Researcher: How does a small helical binder grip a surface where exposed nonpolar side chains, which are best buried, sit among charged ones that need water or a partner? The target is a MarR family transcriptional regulator from Pseudomonadota.

Its sequence is: MEDVVAHCLLTRTRTISRVITSIYDSELRPHGLTSSQFSLLVRIARMKGASRADLARASHQERSTSTRNLQVVLNEGWAEEVTPDSGRSRPILISPAGRALLHAAGPAWRAAQAKARRLLGEEGAASLVSVADSLPPE

The starting minibinder is: QLVVSEEDRERLRAYIRRFFERRRERRRARGEEDPEPYLMRLVMEALGLNDPEIMESFQRRMIRAAVERERQ

Here is the predicted structure of the unmutated complex.
């Protein structure tokens, strides 16, 4: 029993995720962003016209969580949903204010990254990135 | 290579001020306080709008985006 709990990959993964998330949330707080909202804004800026469905698929999160974060970002004006002329899906674009916010939050994100790397160690951080990059898309 | 004019910088400042004014109004309409009262200043500072040193390429891109949004 104790050995199964001590070696459980699910528990370890959830612990790492929670601790790292807390580091990023703490550093991003002065900019009014959670780490999930920051990541969402980055994804919106990168995908340049993704729909709600596209963003949900890319997030690797449950749809309800993805929808909530997107609603906050849209309500605050950091991103905007555009109505196309032809009935195509509605693209979501980062607003100029959202891009300015991402730029302003850059140092905070880098500080969170540095703190996370120190916590994991260089080998641990490299392994985490390597494993995450090799996972199949959902 | 293009240089960011003071006129362009003033347009970007005006856009950012209007954005945060509208954000404050929307929050007030929802009965919410502004939890980050200094956020506009942080954004302005990061964009170099209060600093004589200039990030020309980034600021020019933001000015174009703001002008395009205002025309739409």
């Amino acid at each position: 029993m104790e050995d199964v709990v001590a070696h459980c990959l699910l528990t370890r993964t959830r612990t790492i995720s929670r601790v790292i998330t807390s580091i990023y949330d703490s550093e991003l707080r002065p900019h009014g962003l959670t780490s999930s909202q920051f990541s969402l804004l980055v994804r919106i800026a990168r995908m340049k016209g993704a729909s709600r469905a596209d963003l949900a698929r890319a997030s690797h999160q449950e749809r309800s969580t993805s929808t909530r974060n997107l609603q906050v970002v849209l309500n605050e004006g950091w991103a905007e949903e555009v109505t196309p002329d032809s009935g195509r899906s509605r693209p979501i674009l980062i607003s100029p204010a959202g891009r300015a916010l991402l730029h302003a939050a850059g140092p905070a994100w880098r500080a969170a990254q540095a703190k996370a790397r120190r916590l994991l160690g260089e080998e641990g951080a490299a392994s985490l990135v390597s494993v995450a990059d090799s996972l199949p898309p959902e | 290579q293009l240089v960011v004019s003071e006129e362009d910088r003033e347009r970007l400042r005006a856009y950012i001020r209007r954005f945060f004014e509208r954000r404050r109004e929307r929050r007030r309409a929802r009965g919410e306080e502004d939890p980050e009262p200094y956020l506009m200043r942080l954004v302005m500072e990061a964009l170099g709008l209060n600093d004589p040193e200039i990030m020309e390429s980034f600021q020019r891109r933001m000015i174009r985006a703001a002008v395009e949004r205002e025309r739409q």

Modeller: Every structure and binding effect here, however believable, is computed rather than measured. At the start, the binder's first helix lies against target E76, W78 and A97, its second against target H31 and A100 to A104, and its third against target P96. Residues not marked as the target's belong to the binder.

Researcher: Take Y15→I + R23→Y + L47→A. Y15 rests on target P96 and A97, hydrogen bonding to the latter's backbone. R23 pairs with target E76 and leans on target W78, while L47 contacts target A100.

Modeller: Predicted affinity decreases sharply, and the binder finds no reliable placement. Removing a hydrogen bond donor and a salt bridge together may loosen the first helix, but blame cannot be divided among the replacements.

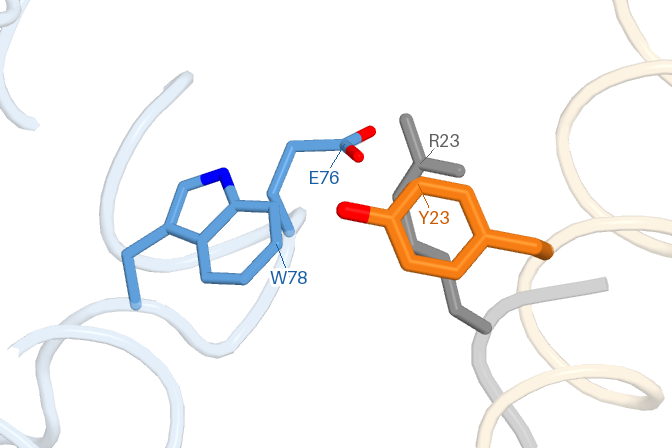
R23→Y overlaid on the earlier pose near target E76 and W78, with the old side chain gray, the new one orange and target residues blue. Only one of the repeated predictions is pictured each time, with dashes for its possible hydrogen bonds; only those that persist from model to model count as bonds in the text.

Researcher: What about L47→A + S57→A, again from the start? L47 touches target A100, and S57 has no lasting contact.

Modeller: This is computed to be favorable and becomes the current lead. The binder shifts: A47 only grazes target A100, A57 meets target P96, and I16, V43 and A46 gain nonpolar contacts, although Y15 and A46 lose hydrogen bonds. A smaller residue at 47 may let the helices settle, while alanine suits a proline ring. Evidently L47→A is tolerable in this company.

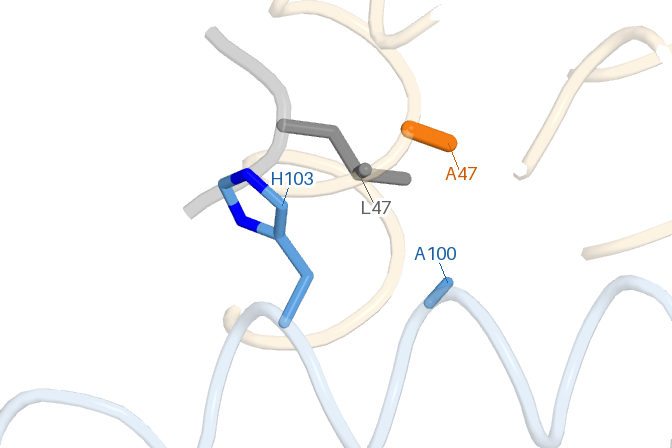
L47→A beside target A100 and H103.

Researcher: Next is M44→F + E45→K + L49→E. In the current lead, L49 brushes target H103, and the other two make no consistent contact.

Modeller: The calculation favors this design, so all three carry forward. E49 hydrogen bonds to target H103, V43 reaches target W78, and R64 reaches target L93. A polar partner plausibly suits the histidine, though F44 and K45, still off the interface, could contribute through the binder's fold.

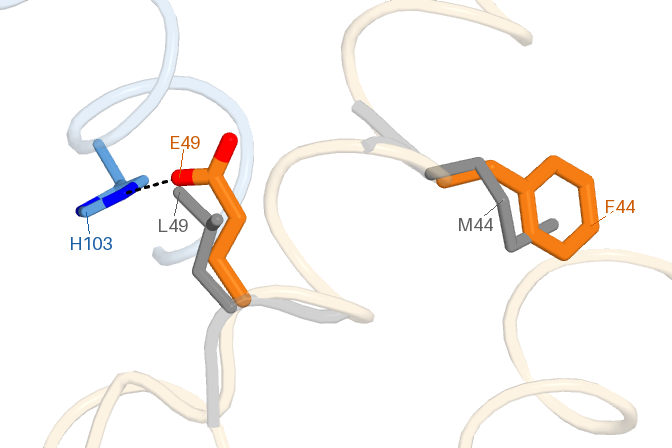
L49→E and M44→F, with target H103.

Researcher: And A46→F + I54→F + A57→F? A46 sits against target A100, H103 and A104, I54 against target R99, A100 and H103, and A57 just reaches target S95, P96 and R99.

Modeller: The set is predicted to be very harmful, leaving no dependable binding geometry. Three aromatic rings probably need more room than these closely apposed helices offer.

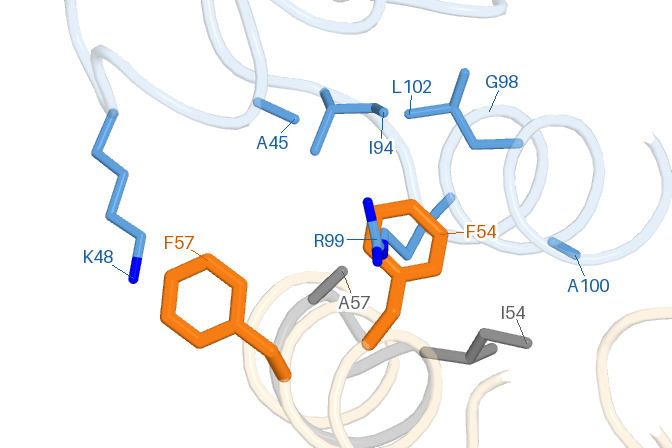
I54→F and A57→F overlaid on the earlier pose, with target residues including I94, R99 and A100.

Researcher: Consider E49→A + D51→E + R61→H. E49 and D51 both hydrogen bond to target H103. R61 forms a salt bridge with target E80 and lies on target P96.

Modeller: Predicted affinity decreases. A49 and E51 still touch target H103, but neither hydrogen bonds to it, and H61 keeps only target P96. Histidine is shorter than arginine and mostly neutral, so the missing salt bridge is one plausible cost.

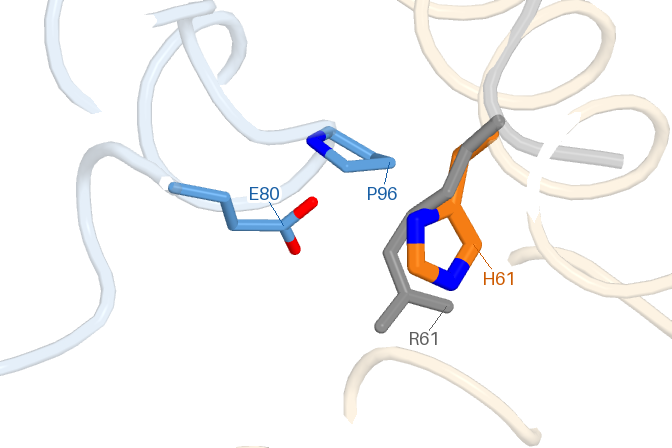
R61→H near target E80 and P96.

Researcher: What does D51→E do alone, given that D51 touches and hydrogen bonds to target H103?

Modeller: Alone it is predicted to be helpful, giving a new current lead. E51 leaves the interface, N50 takes over the hydrogen bonding to target H103 from D51 and E49, and Y15 regains its bond to target A97. R64 loses a salt bridge to target E80. The gain seems to come from rearranged neighbors, and suggests that the previous design suffers from its changes at 49 or 61.

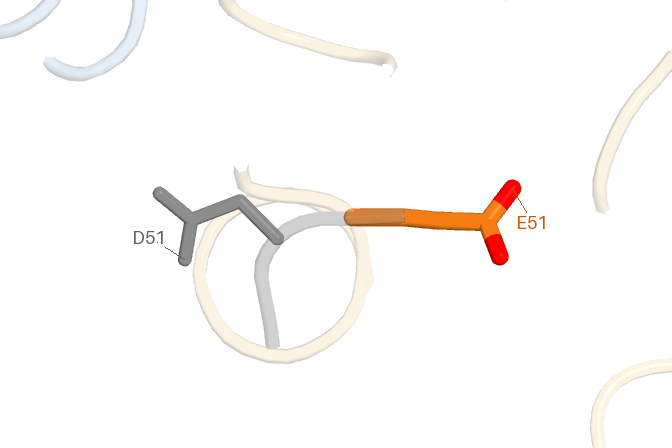
D51→E with the old binder overlaid on the new pose and no target residue near enough to draw.

Researcher: Now V4→I + L42→K + P52→Q. Only L42 has a steady contact, with target H31.

Modeller: These replacements are favored by the calculation and join the current lead. K42 skims target P30, H31 and A104, I4 and Q52 stay clear, and E36 gains contact with target G32. The contacts explain little. Lysine may suit an exposed rim, or glutamine may steady the third helix.

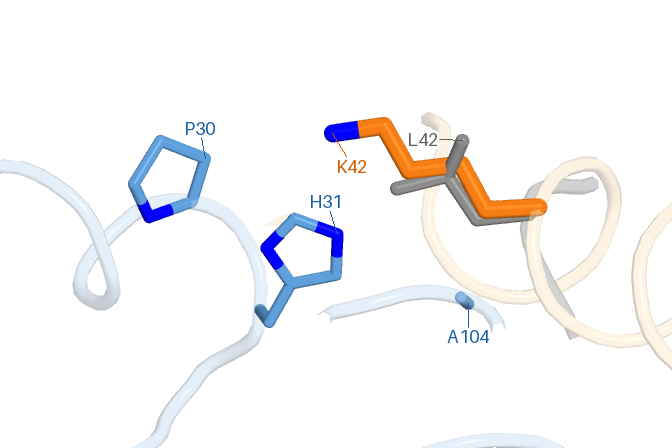
L42→K near target P30, H31 and A104.

Researcher: How does E36→A + K42→G fare? E36 lies along target P30 and G32, and K42 has those glancing contacts.

Modeller: It is computed to be unfavorable. A36 scarcely reaches target P30, and G42 only grazes target A104. Shortening both side chains uncovers this edge of the site, and glycine may also destabilize the second helix.

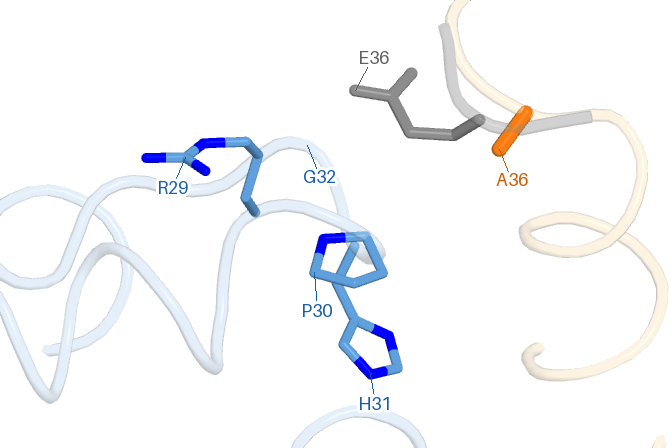
E36→A beside target R29, P30, H31 and G32.

Researcher: Then F19→E + E36→R + R61→Q? F19 covers target G77, W78 and A97, E36 meets target P30 and G32, and R61 pairs with target E80 beside target P96.

Modeller: The calculation disfavors the combination. E19 retains only target A97, R36 loses contact, and Q61 offers target E80 a hydrogen bond instead of a salt bridge. New contacts from F20 and R23 do not compensate. Putting a carboxylate where a ring covers tryptophan is probably costly, though that change is not isolated.

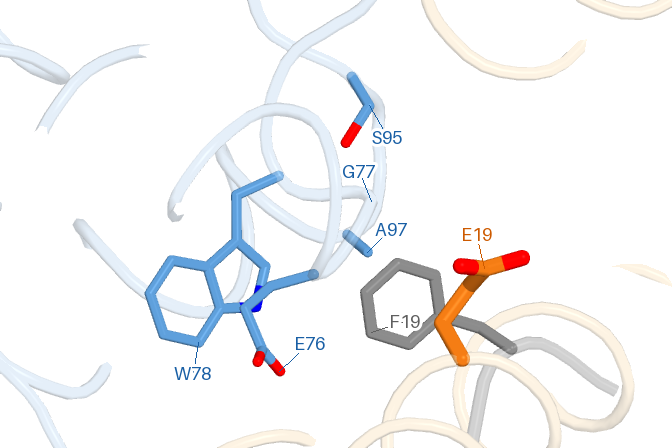
F19→E with target residues including G77, W78 and A97.

Researcher: Take Y15→F + R27→K + F58→H. Y15 has its packing and hydrogen bond at target P96 and A97, R27 hardly reaches target E76, and F58 rests on target P96.

Modeller: Predicted affinity decreases greatly. The binder moves, and although K27 forms a salt bridge with target E76 and both new rings still touch target P96, contacts from E36, E53 and A57 are lost. F15 lacks the hydroxyl for bonding to the target backbone, and H58 is a more polar cover for proline. Either could matter.

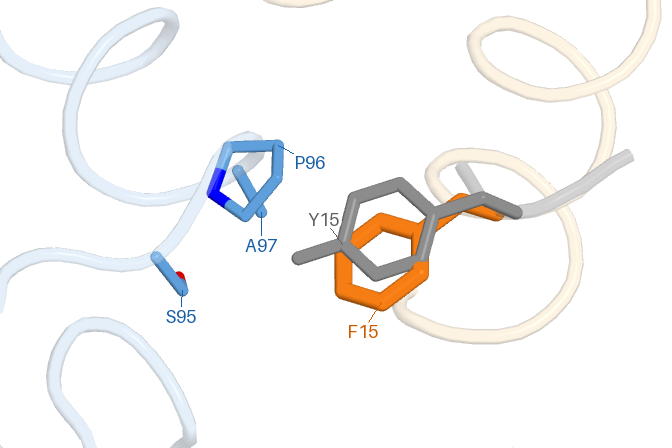
Y15→F beside target S95, P96 and A97.

Researcher: What of A46→V + E53→Q? A46 contacts target H103 and A104, while E53 makes a salt bridge with target R99 and a hydrogen bond with target H103.

Modeller: The pair is predicted to be harmful. V46 adds contact with target A100, and R27 pairs with target E76, but Q53 keeps only its hydrogen bond and N50 loses its own. Neutralizing the partner of target R99 may be the cost, or valine may wedge the helices apart.

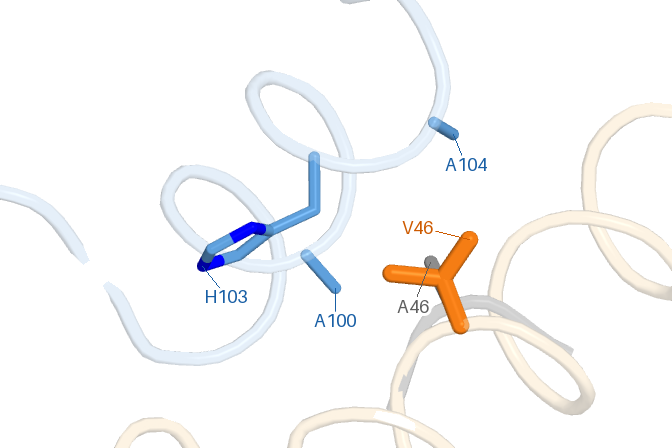
A46→V against target A100, H103 and A104.

Researcher: Suppose Y15→H is the only replacement, at the tyrosine that spans target P96 and A97.

Modeller: That is disfavored by the calculation. H15 touches target P96 but loses both packing and hydrogen bonding at target A97, and E36 and A57 lose contacts too. Tyrosine apparently supplies a combination of reach and hydrogen bonding that isoleucine, phenylalanine and histidine lack.

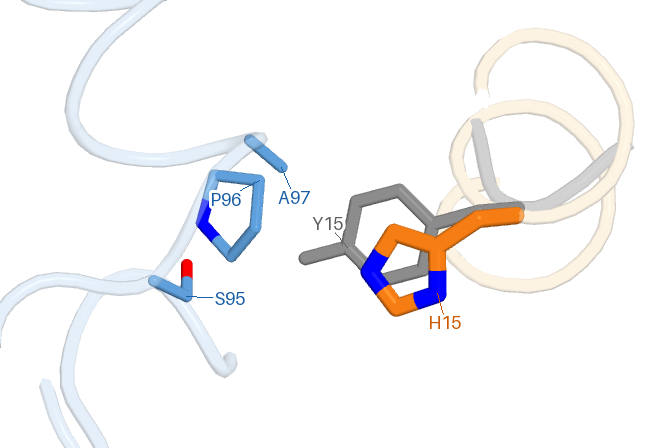
Y15→H beside target S95, P96 and A97.

Researcher: Next comes L39→E + K42→I + E68→M. L39 nestles against target H31 and W78, K42 skims the rim nearby, and E68 touches target T83.

Modeller: This is computed to be strongly unfavorable. The binder shifts, E39 makes no stable contact, and I42 and M68 merely brush target A104 and T83, respectively. A likely contributor is the charge at 39, which would be costly to bury beside tryptophan.

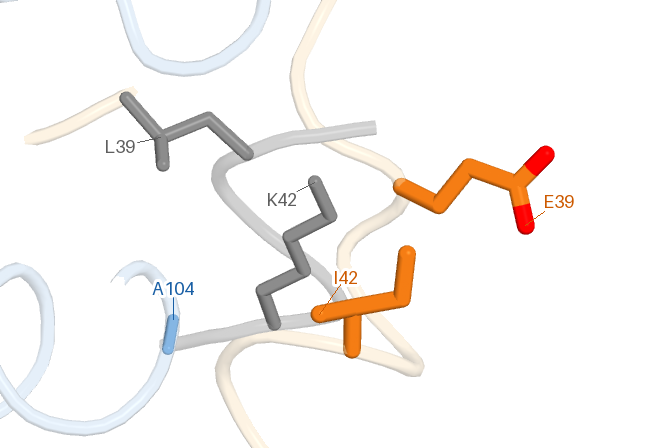
L39→E and K42→I near target A104, with the old binder overlaid on the new pose.

Researcher: And I54→H alone? The isoleucine lies against target R99 and A100.

Modeller: Predicted affinity decreases steeply. H54 keeps those neighbors and even hydrogen bonds to target H103, but Y15 and N50 lose their hydrogen bonds and L39 leaves target W78. This spot seems to prefer a compact aliphatic side chain, with a ring disturbing the fit elsewhere. An added contact need not improve the whole interface.

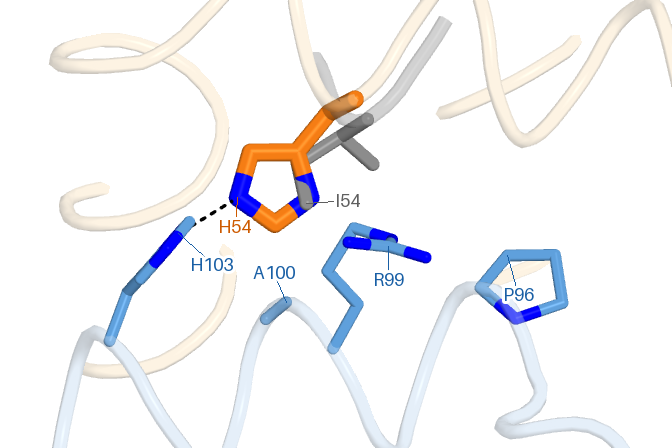
I54→H among target P96, R99, A100 and H103.

Researcher: How about R23→I + E36→D + I54→K? R23 pairs with target E76, E36 meets target P30 and G32, and I54 contacts target R99 and A100.

Modeller: The calculation heavily disfavors it and yields no trustworthy arrangement. Isoleucine cannot form the salt bridge, aspartate has less reach, and lysine would bring positive charge beside target R99. Any of these could contribute.

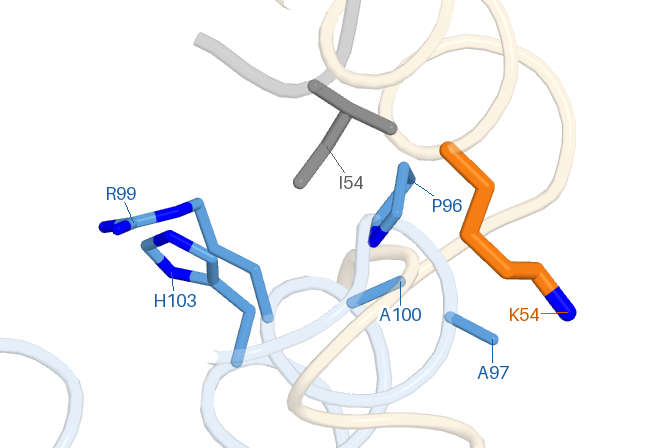
I54→K overlaid on the earlier pose, with target residues including R99, A100 and H103.

Researcher: Consider K42→G + N50→D. K42 lightly touches target P30, H31 and A104, and N50 hydrogen bonds to target H103.

Modeller: Together they are predicted to be very harmful. D50 keeps the bond and G42 still grazes target A104, yet Y15, E36 and E53 lose interactions. The local contacts do not explain so large a drop. Another acid among E49, E51 and E53 might strain the loop, on top of glycine's cost to the helix.

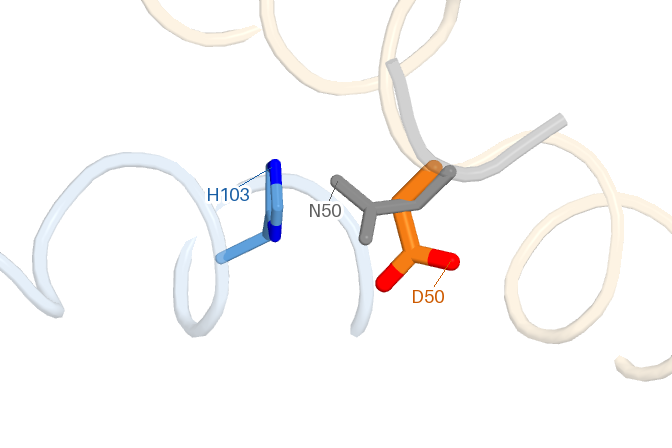
N50→D beside target H103.

Researcher: What happens with L39→A + K42→G? L39 contacts target H31 and W78, with K42 at the edge of that patch.

Modeller: Predicted affinity decreases. A39 loses both contacts, G42 scarcely meets target A104, and E36 leaves target G32, though R23 now touches target W78. Alanine is probably too short to fill leucine's place, but the glycine may share the blame.

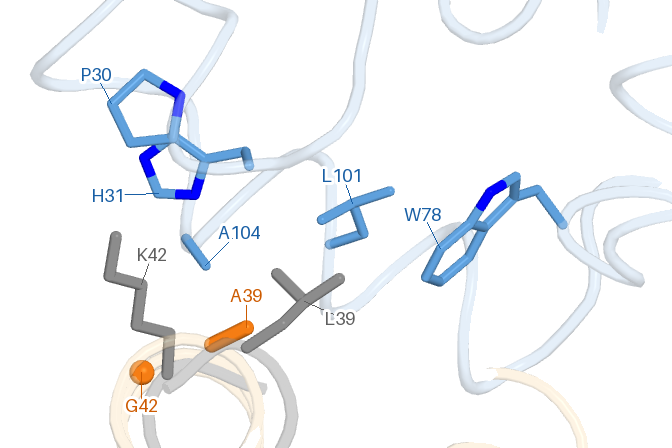
L39→A and K42→G with target P30, H31, W78, L101 and A104.

Researcher: Which design comes out best overall?

Modeller: The current lead, carrying V4→I + L42→K + M44→F + E45→K + L47→A + L49→E + D51→E + P52→Q + S57→A. Its predicted affinity is far above the starting design's, and its interface is modelled with confidence.

Its sequence is: QLVISEEDRERLRAYIRRFFERRRERRRARGEEDPEPYLMRKVFKAAGENEQEIMEAFQRRMIRAAVERERQ

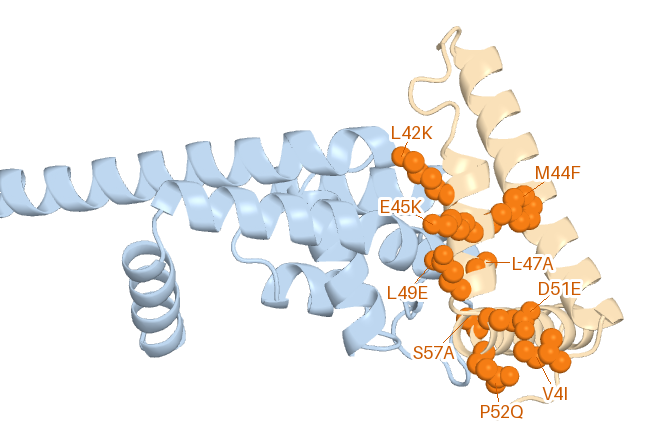
The whole final complex, with the target pale blue, the binder pale orange and side chains that differ from the start as orange spheres.

Researcher: So what does this target want from a binder?

Modeller: The predictions favor a snug nonpolar center. Single replacements give the clearest support to tyrosine at 15, reaching target P96 and the backbone of target A97, and to aliphatic isoleucine at 54, against target R99 and A100. They also favor glutamate over aspartate at 51, apparently leaving target H103 to N50.

Evidence from grouped replacements is less certain. It favors hydrophobic F19 and L39 around target W78, F58 on target P96, and small residues at 46, 47 and 57. Around that center, the favored design matches charges: R23 with target E76, E53 with target R99, and R61 with target E80, while E36 covers the edge at target P30 and G32.

The predictions argue against bulky rings where the helices meet closely, acids beside target W78, removal of those salt bridges, and glycine at 42, although that glycine never appears alone.